The target was a DUF190 domain-containing protein from a Verrucomicrobiota bacterium.

Target sequence: MELIENAKRLRILVCEHDHIGPRPLSETIVLKAKELGLSGASVFKGTMGFGGRNHLHRKDVFRLSSDRPVVIELTDSEELIERLLPFIDEFVEGGLVTIEDVTILHRQHCRHSDLVNSN

Starting minibinder: VSLEELEEAAEELDASAEEILSSSDPTANQQRKQDLVRQYEGYLAEAEEDGDDDDDDDDEEREELIERIREFVEFLKRLIDFNERQAAAQ

Structure prediction before any mutation:
């Protein structure tokens, strides 16, 4: 099925240096999404921003200008997105999480060139 | 615990975190997660006792490594609890 009218787009806005254990929070979310079977996730790094935990909890140990916003974006069927939500609710304490209804018109674009394996 | 030992422990964290997150059976790994919690809590306890040595230039790097280890332990504990709740809901 190439058309999905009730799909969801999940956006998770955190700071570049937010992390869980030794890993960036953004990387942890992407890895969890892959484990749950989502088709993909993208991470976008902003140039500047404010808000959330970075301003309220930041000691001046780090350089303020180097903690840029990061957006993790995941677009998939409602079922797959909903599998990720409990993890996000549990482990993302700072930042902003939004969800939108979208219609997916093409979801296997470049799949053969990327060759999706059961990784 | 020396700075070198903390660096090695933190380096091993990356591999451990990837293995834990890549597991296809999260409940099967619960004992391993608990073992890691005990191991890394041991590093933290030793770091609090010995890490009060008087090397000011290493304090930032040492504190950063300790904080990474502490956050890993917290993550493992929360992941263990999360996985148990998910399994009970199944």
């Amino acid at each position: 099925m190439e058309l999905i009218e009730n799909a969801k787009r999940l956006r998770i806005l955190v700071c570049e240096h937010d992390h869980i254990g030794p890993r960036p929070l953004s990387e942890t979310i992407v890895l969890k999404a892959k484990e749950l079977g989502l088709s993909g996730a993208s991470v976008f790094k902003g140039t500047m921003g404010f808000g959330g935990r970075n301003h309220l909890h930041r000691k001046d140990v780090f350089r303020l200008s180097s903690d840029r916003p990061v957006v993790i974006e995941l677009t998939d069927s409602e079922e797959l997105i909903e599998r990720l939500l409990p993890f996000i609710d549990e482990f993302v304490e700072g930042g902003l999480v939004t969800i939108e209804d979208v219609t997916i018109l093409h979801r296997q674009h470049c799949r053969h060139s990327d060759l999706v394996n059961s990784n | 615990v020396s700075l070198e030992e903390l660096e090695e422990a933190a380096e091993e964290l990356d591999a451990s975190a990837e293995e834990i997150l890549s597991s296809s059976d999260p409940t099967a790994n619960q004992q391993r997660k608990q073992d890691l919690v005990r191991q890394y809590e041991g590093y933290l306890a030793e770091a609090e006792e010995d890490g009060d040595d008087d090397d000011d230039d290493d304090d930032e790097e040492r504190e950063e490594l300790i904080e990474r280890i502490r956050e890993f332990v917290e993550f493992l504990k929360r992941l263990i609890d999360f996985n148990e709740r998910q399994a009970a809901a199944q």

Every structure and binding outcome here was predicted by computer, and none was measured.

The first design carried Asp14→Phe/Phe82→Asn. The backbone of Asp14, in the binder's first helix, had hydrogen-bonded to target Arg23, while Phe82, in the third helix, had rested against target Pro86, Phe87, Glu90 and Phe91. Checked in silico, the pair looked like a downgrade. No reliable pose emerged, so the new contacts were unknown. A small, polar asparagine may have covered that largely hydrophobic patch poorly, though either mutation could have been responsible.

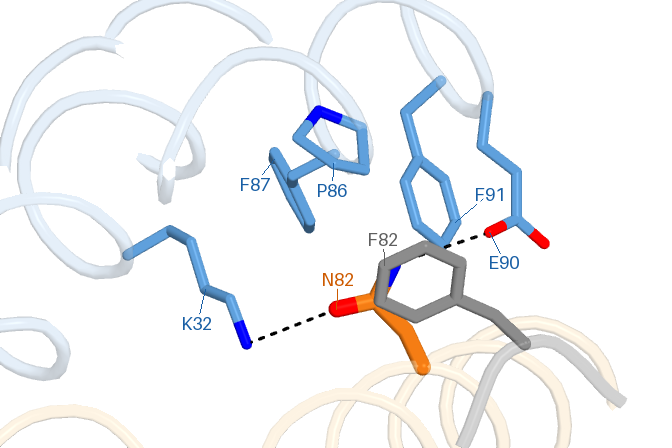
Phe82→Asn beside target Pro86, Phe87, Glu90 and Phe91, with the old side chain in gray, the new one in orange and target residues in blue. Here and below, any dashes link polar atoms that lie close in one sampled model; the text counts only contacts that most of the models share.

Glu71→Val/Phe82→Met changed the same phenylalanine along with a third-helix glutamate that had touched and hydrogen-bonded to target His19. Applied to this binder, the mutations were predicted to be detrimental, and the model could not place the variant with confidence. Valine cannot make that side-chain hydrogen bond, and methionine is hydrophobic but lacks a flat ring. Either loss might have mattered.

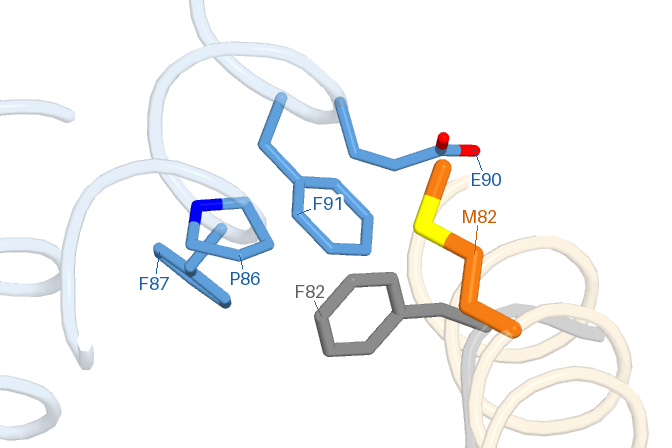
Phe82→Met, overlaid on the parent's pose, near target Pro86, Phe87, Glu90 and Phe91.

Val73→Ile altered a third-helix residue that had no consistent contact with the target. From what the model said, it likely had no effect on binding. Isoleucine made no lasting contact either, so its extra carbon presumably had nothing on the target to reach.

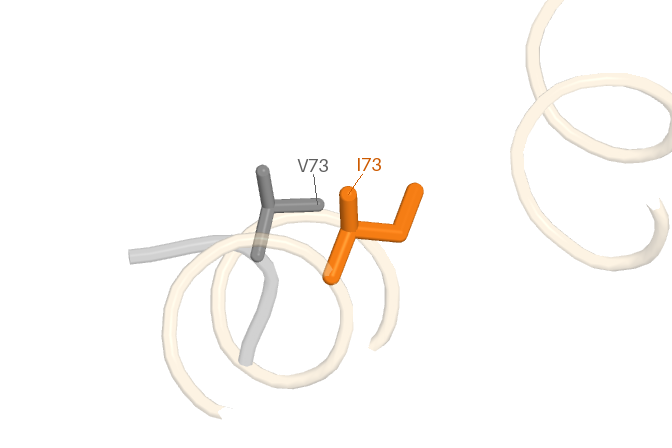
Val73→Ile, with no target residue near enough to show.

Glu71→Gly removed the side chain that had bonded to target His19. In the prediction, this variant engaged the target about as strongly as the parent sequence did. Glycine only grazed target Gly21, which suggested that the histidine contact had contributed little. That cast more suspicion on Phe82→Met in the earlier pair, although valine was never tested alone.

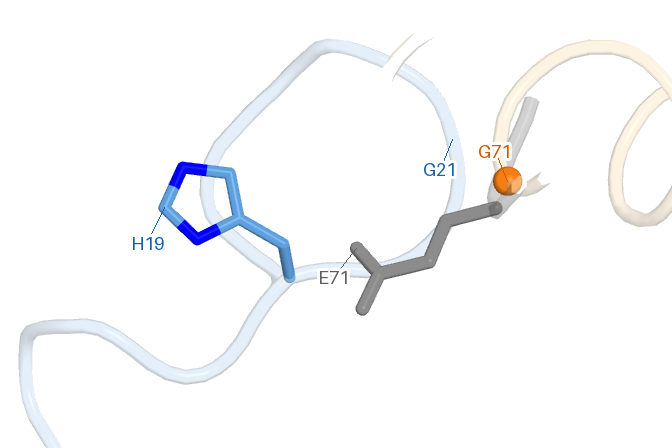
Glu71→Gly near target His19 and Gly21.

Leu79→Arg/Phe82→Asp put charges at two third-helix positions that had both leaned on target Phe91, with Phe82 also covering Pro86, Phe87 and Glu90. Once these mutations were made, the binder was expected to grip more loosely than the parent sequence. Its pose was too uncertain to read. Burying charges against aromatic rings is generally costly, and the aspartate may also have repelled target Glu90.

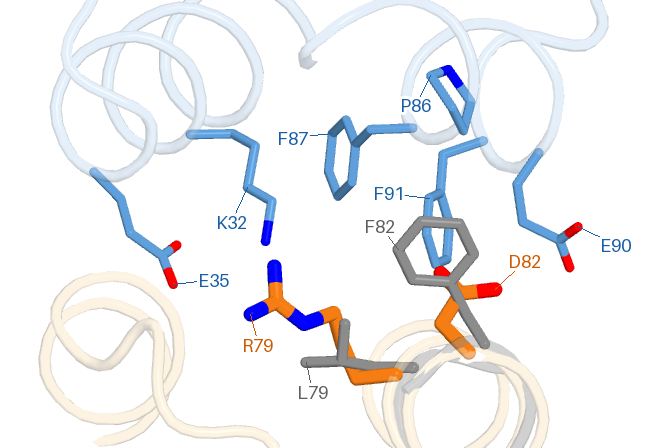
Leu79→Arg/Phe82→Asp, overlaid on the parent's pose, near target Phe87, Glu90 and Phe91.

Glu71→Asp shortened the partner of target His19 while keeping its charge. The calculations indicated that this was neutral toward complex formation. Like glycine, aspartate gave up the histidine and just brushed target Gly21, another sign that the hydrogen bond was dispensable.

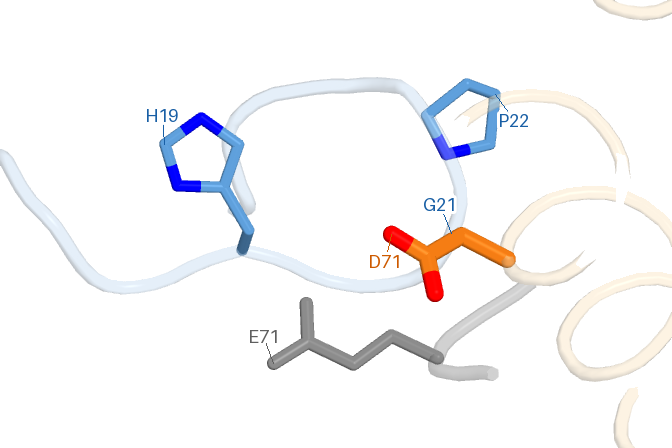
Glu71→Asp near target His19, Gly21 and Pro22.

Next came Arg78→Leu/Phe82→Trp. Arg78, a helical turn from Phe82 and its hydrophobic patch, had lain against target Phe91, hydrogen-bonded to the backbone of Glu90 and formed a salt bridge with Glu93. In silico, the pair looked like a wash. No trustworthy pose supported that result, so it deserved caution. Two hydrophobic side chains might have made up for the lost polar bonds, but there were no contacts to confirm it.

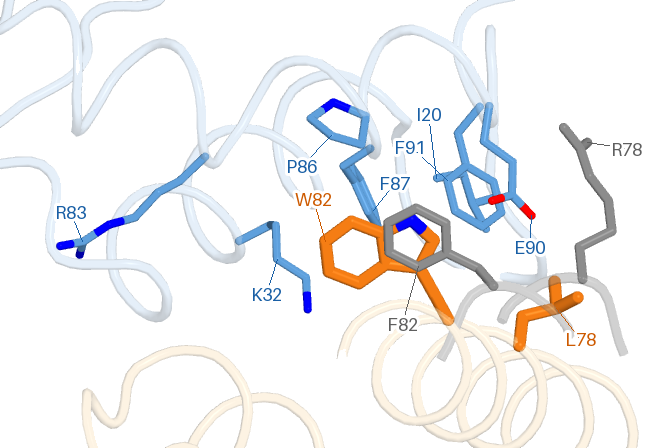
Arg78→Leu/Phe82→Trp near target Pro86, Phe87, Glu90 and Phe91.

Pro26→Ile changed a residue near the start of the binder's second helix that had made no steady contact with the target. It was predicted to be beneficial for binding, and the design became the new parent sequence. Ile26 settled against target Leu31 and Lys32, and its backbone hydrogen-bonded to Glu35. The binder's Thr27 gained hydrogen bonds to target Lys32 and Glu35, and its Leu21 met target Arg23. Isoleucine offers both a branched hydrophobic side chain and the backbone NH that proline lacks, which probably helped it engage this target helix.

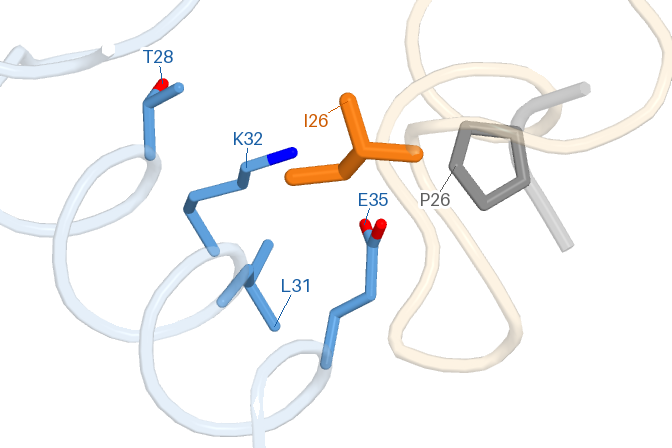
Pro26→Ile near target Leu31, Lys32 and Glu35, with the old binder overlaid on the new pose.

Phe75→Met/Phe82→Arg replaced two third-helix rings. Phe75 had sat against the target's Ile20, Gly21 and Pro22 loop, and Phe82 against the patch around Phe87 and Phe91. According to the model, the pair likely diminished binding by a wide margin, and no dependable pose was found. A charged arginine seemed a poor match for that patch, but the methionine's share could not be separated out.

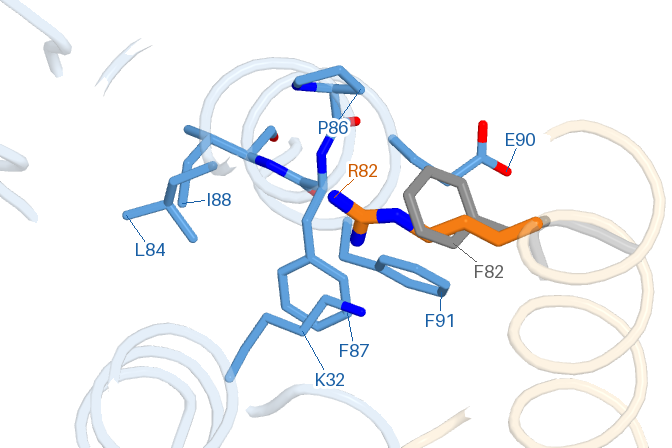
Phe82→Arg, overlaid on the parent's pose, near target Pro86, Phe87, Glu90 and Phe91.

Phe82→Trp/Asn83→Gln enlarged the ring on that same patch and lengthened its neighbor, which had no regular target contact. The modelled variant engaged the target far less strongly than the parent sequence did, and its placement was uncertain. Tryptophan had appeared in a neutral design earlier, so its bulk alone was not a sufficient explanation. The accompanying mutation or the changed parent may have made the difference.

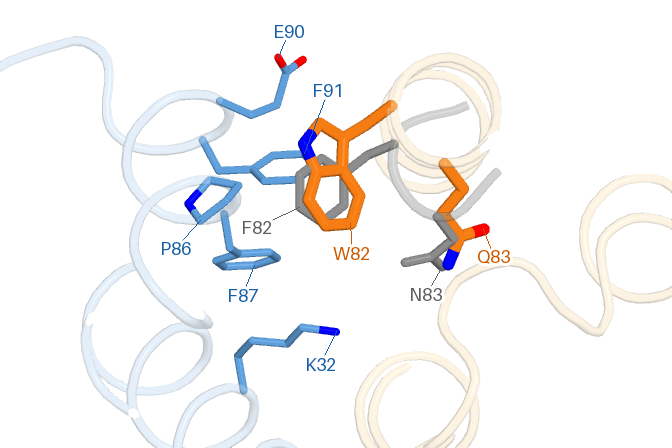
Phe82→Trp/Asn83→Gln near target Lys32, Pro86, Phe87 and Phe91.

Ile20→Ser/Leu21→Phe lay in the binder's first helix, where Ile20 had made no persistent contact and Leu21 had touched target Arg23. With these mutations, the binder was predicted to grip much more tightly, and this became the parent sequence.

The pose shifted. Phe21 lay across target Leu31, Lys32 and Glu35, while Ser20 only skimmed Glu35. The binder's Asp14 gained a salt bridge to target Arg23, its Glu18 reached Leu31, and its Asn29 hydrogen-bonded to Glu35. In exchange, binder Ile26 left target Leu31 and Lys32, and Thr27 lost its bond to Lys32. A broad ring plausibly suited the leucine and the nonpolar stems of the lysine and glutamate, although the serine may also have helped the binder reposition.

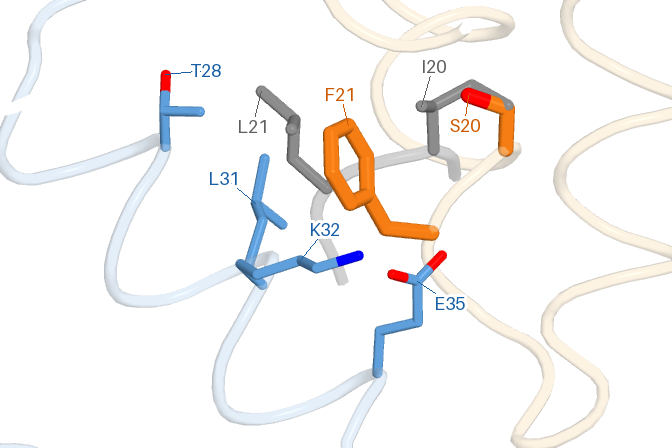
Ile20→Ser/Leu21→Phe near target Leu31, Lys32 and Glu35, with the old binder overlaid on the new pose.

Glu18→Arg/Phe75→Arg introduced two positive charges. Glu18 had formed a salt bridge with target Arg23 and touched Leu31, while Phe75 had contacted target Ile20, Pro22, Arg23 and Thr28. The calculations indicated that the pair strongly disfavored complex formation, and they yielded no convincing pose. Both replaced residues had adjoined target Arg23, so charge repulsion was a likely cause, perhaps compounded by lost hydrophobic packing.

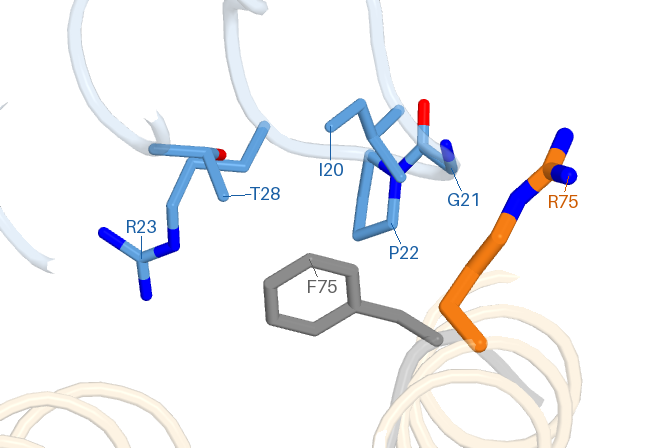
Phe75→Arg, overlaid on the parent's pose, near target Ile20, Pro22, Arg23 and Thr28.

Phe75→Tyr/Arg78→Gln added a hydroxyl to the ring that had met target Ile20, Pro22, Arg23 and Thr28, and removed the charge from a residue resting on target Phe91. Checked computationally, it looked like a major downgrade. Gln78 still touched Phe91. Tyr75 kept Ile20 and Thr28 and reached Phe91, but lost Pro22 and Arg23. The binder's Glu18 also lost its salt bridge to target Arg23, and its Glu71 came away from Pro22. Weaker contact with this loop may have explained the drop, though neither mutation was isolated.

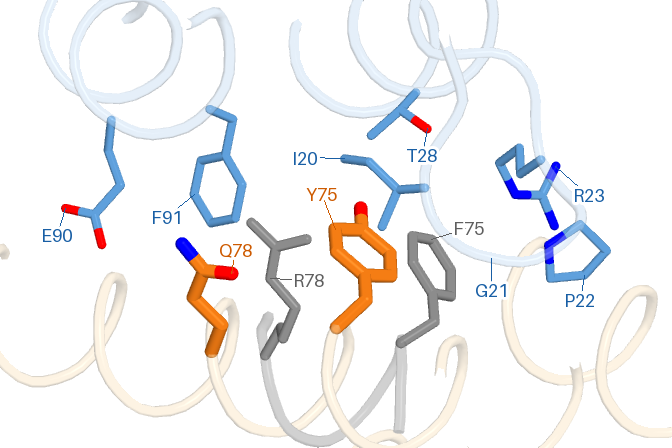
Phe75→Tyr/Arg78→Gln near target Ile20, Pro22, Arg23 and Phe91.

Phe72→Tyr/Phe75→Met changed two third-helix rings facing that loop. Phe72 had pressed on target Pro22, and Phe75 had spanned Ile20, Pro22, Arg23 and Thr28. The pair was predicted to benefit binding and was carried forward as the parent sequence. Tyr72 stayed on Pro22, Met75 retained only Ile20, and the binder's Arg68 joined in against Pro22. The contacts did not clearly explain the gain, though a flexible methionine may have let the loop sit more comfortably. Its acceptance here also pointed toward Phe82→Arg as the problem in its earlier pairing.

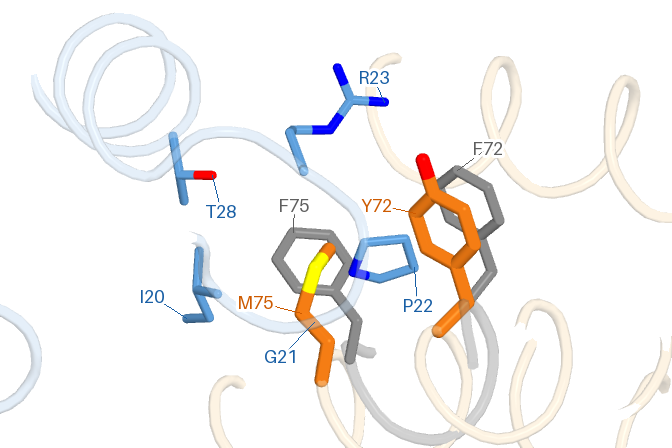
Phe72→Tyr/Phe75→Met near target Ile20, Pro22 and Arg23.

In Ala17→Val/Lys33→Arg, the first-helix alanine had scarcely reached target Arg23, and the second-helix lysine had formed a salt bridge with target Glu35. From what the model said, the pair likely enhanced binding, so it became the parent sequence. Val17 remained in glancing contact, and Arg33 kept the salt bridge. The binder's Tyr72 and Met75 now both touched target Arg23, while its Leu79 lost Phe91. Arginine's forked head may have paired better with the glutamate, or valine may have subtly adjusted the helices, but neither could claim the credit alone.

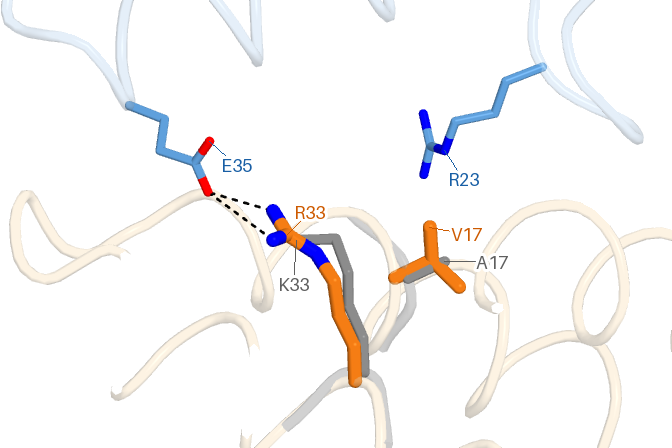
Ala17→Val/Lys33→Arg near target Arg23 and Glu35.

Ser23→Gly/Glu71→Met changed a binder loop residue that had grazed target Glu35 and the glutamate that now rested on target Pro22. The variant was predicted to engage the target about as strongly as the parent sequence, which was retained. Gly23 still only brushed Glu35, and Met71 touched target Gly21 as well as Pro22. Both positions appeared to be peripheral.

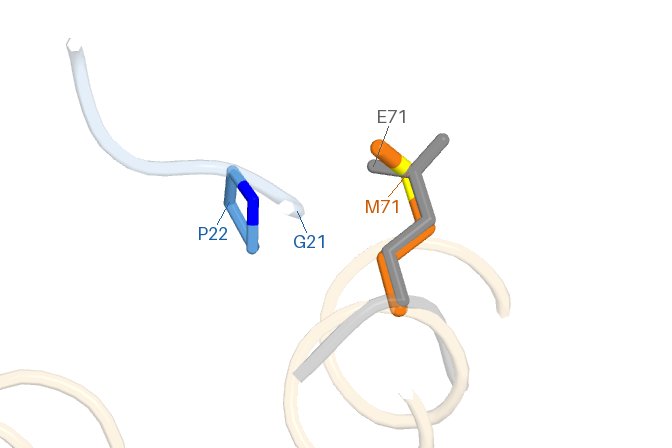
Ser23→Gly/Glu71→Met near target Gly21 and Pro22.

The best design overall therefore carried Ala17→Val/Ile20→Ser/Leu21→Phe/Pro26→Ile/Lys33→Arg/Phe72→Tyr/Phe75→Met. It was predicted to bind far better than the starting minibinder, with a confidently modelled interface.

Final sequence: VSLEELEEAAEELDASVEESFSSSDITANQQRRQDLVRQYEGYLAEAEEDGDDDDDDDDEEREELIERIREYVEMLKRLIDFNERQAAAQ

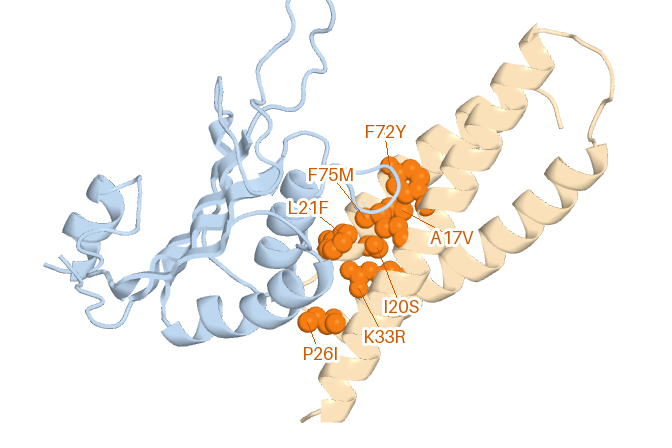
The final complex, with the target in pale blue, the binder in pale orange and the side chains that differ from the start as orange spheres.

Taken together, the predictions favored a binder that covered three areas of the target. On the helix bearing Leu31, Lys32 and Glu35, they favored an aromatic ring at binder position 21, introduced alongside serine at 20, and isoleucine over proline at 26. The binder's Asn29 and Arg33 supplied polar partners for target Glu35.

Along the target loop from Ile20 to Arg23, the favored arrangement placed the binder's acidic Asp14 and Glu18 by the arginine, an aromatic residue at 72 against Pro22, and a nonpolar residue at 75 against Ile20. Tyr72 with Met75 was the best combination tried. The pairs that put arginine at 18 and 75, or tyrosine at 75 with glutamine at 78, were predicted to be very costly. Binder position 71 tolerated several kinds of side chain.

On the target's Pro86, Phe87, Glu90 and Phe91 patch, the predictions favored keeping the binder's Phe82, supported by Arg78, Leu79 and a salt bridge from Arg85 to Glu90. Phe82 was never mutated alone, but no design that replaced it improved, and every one with a polar or charged residue there was predicted to bind worse.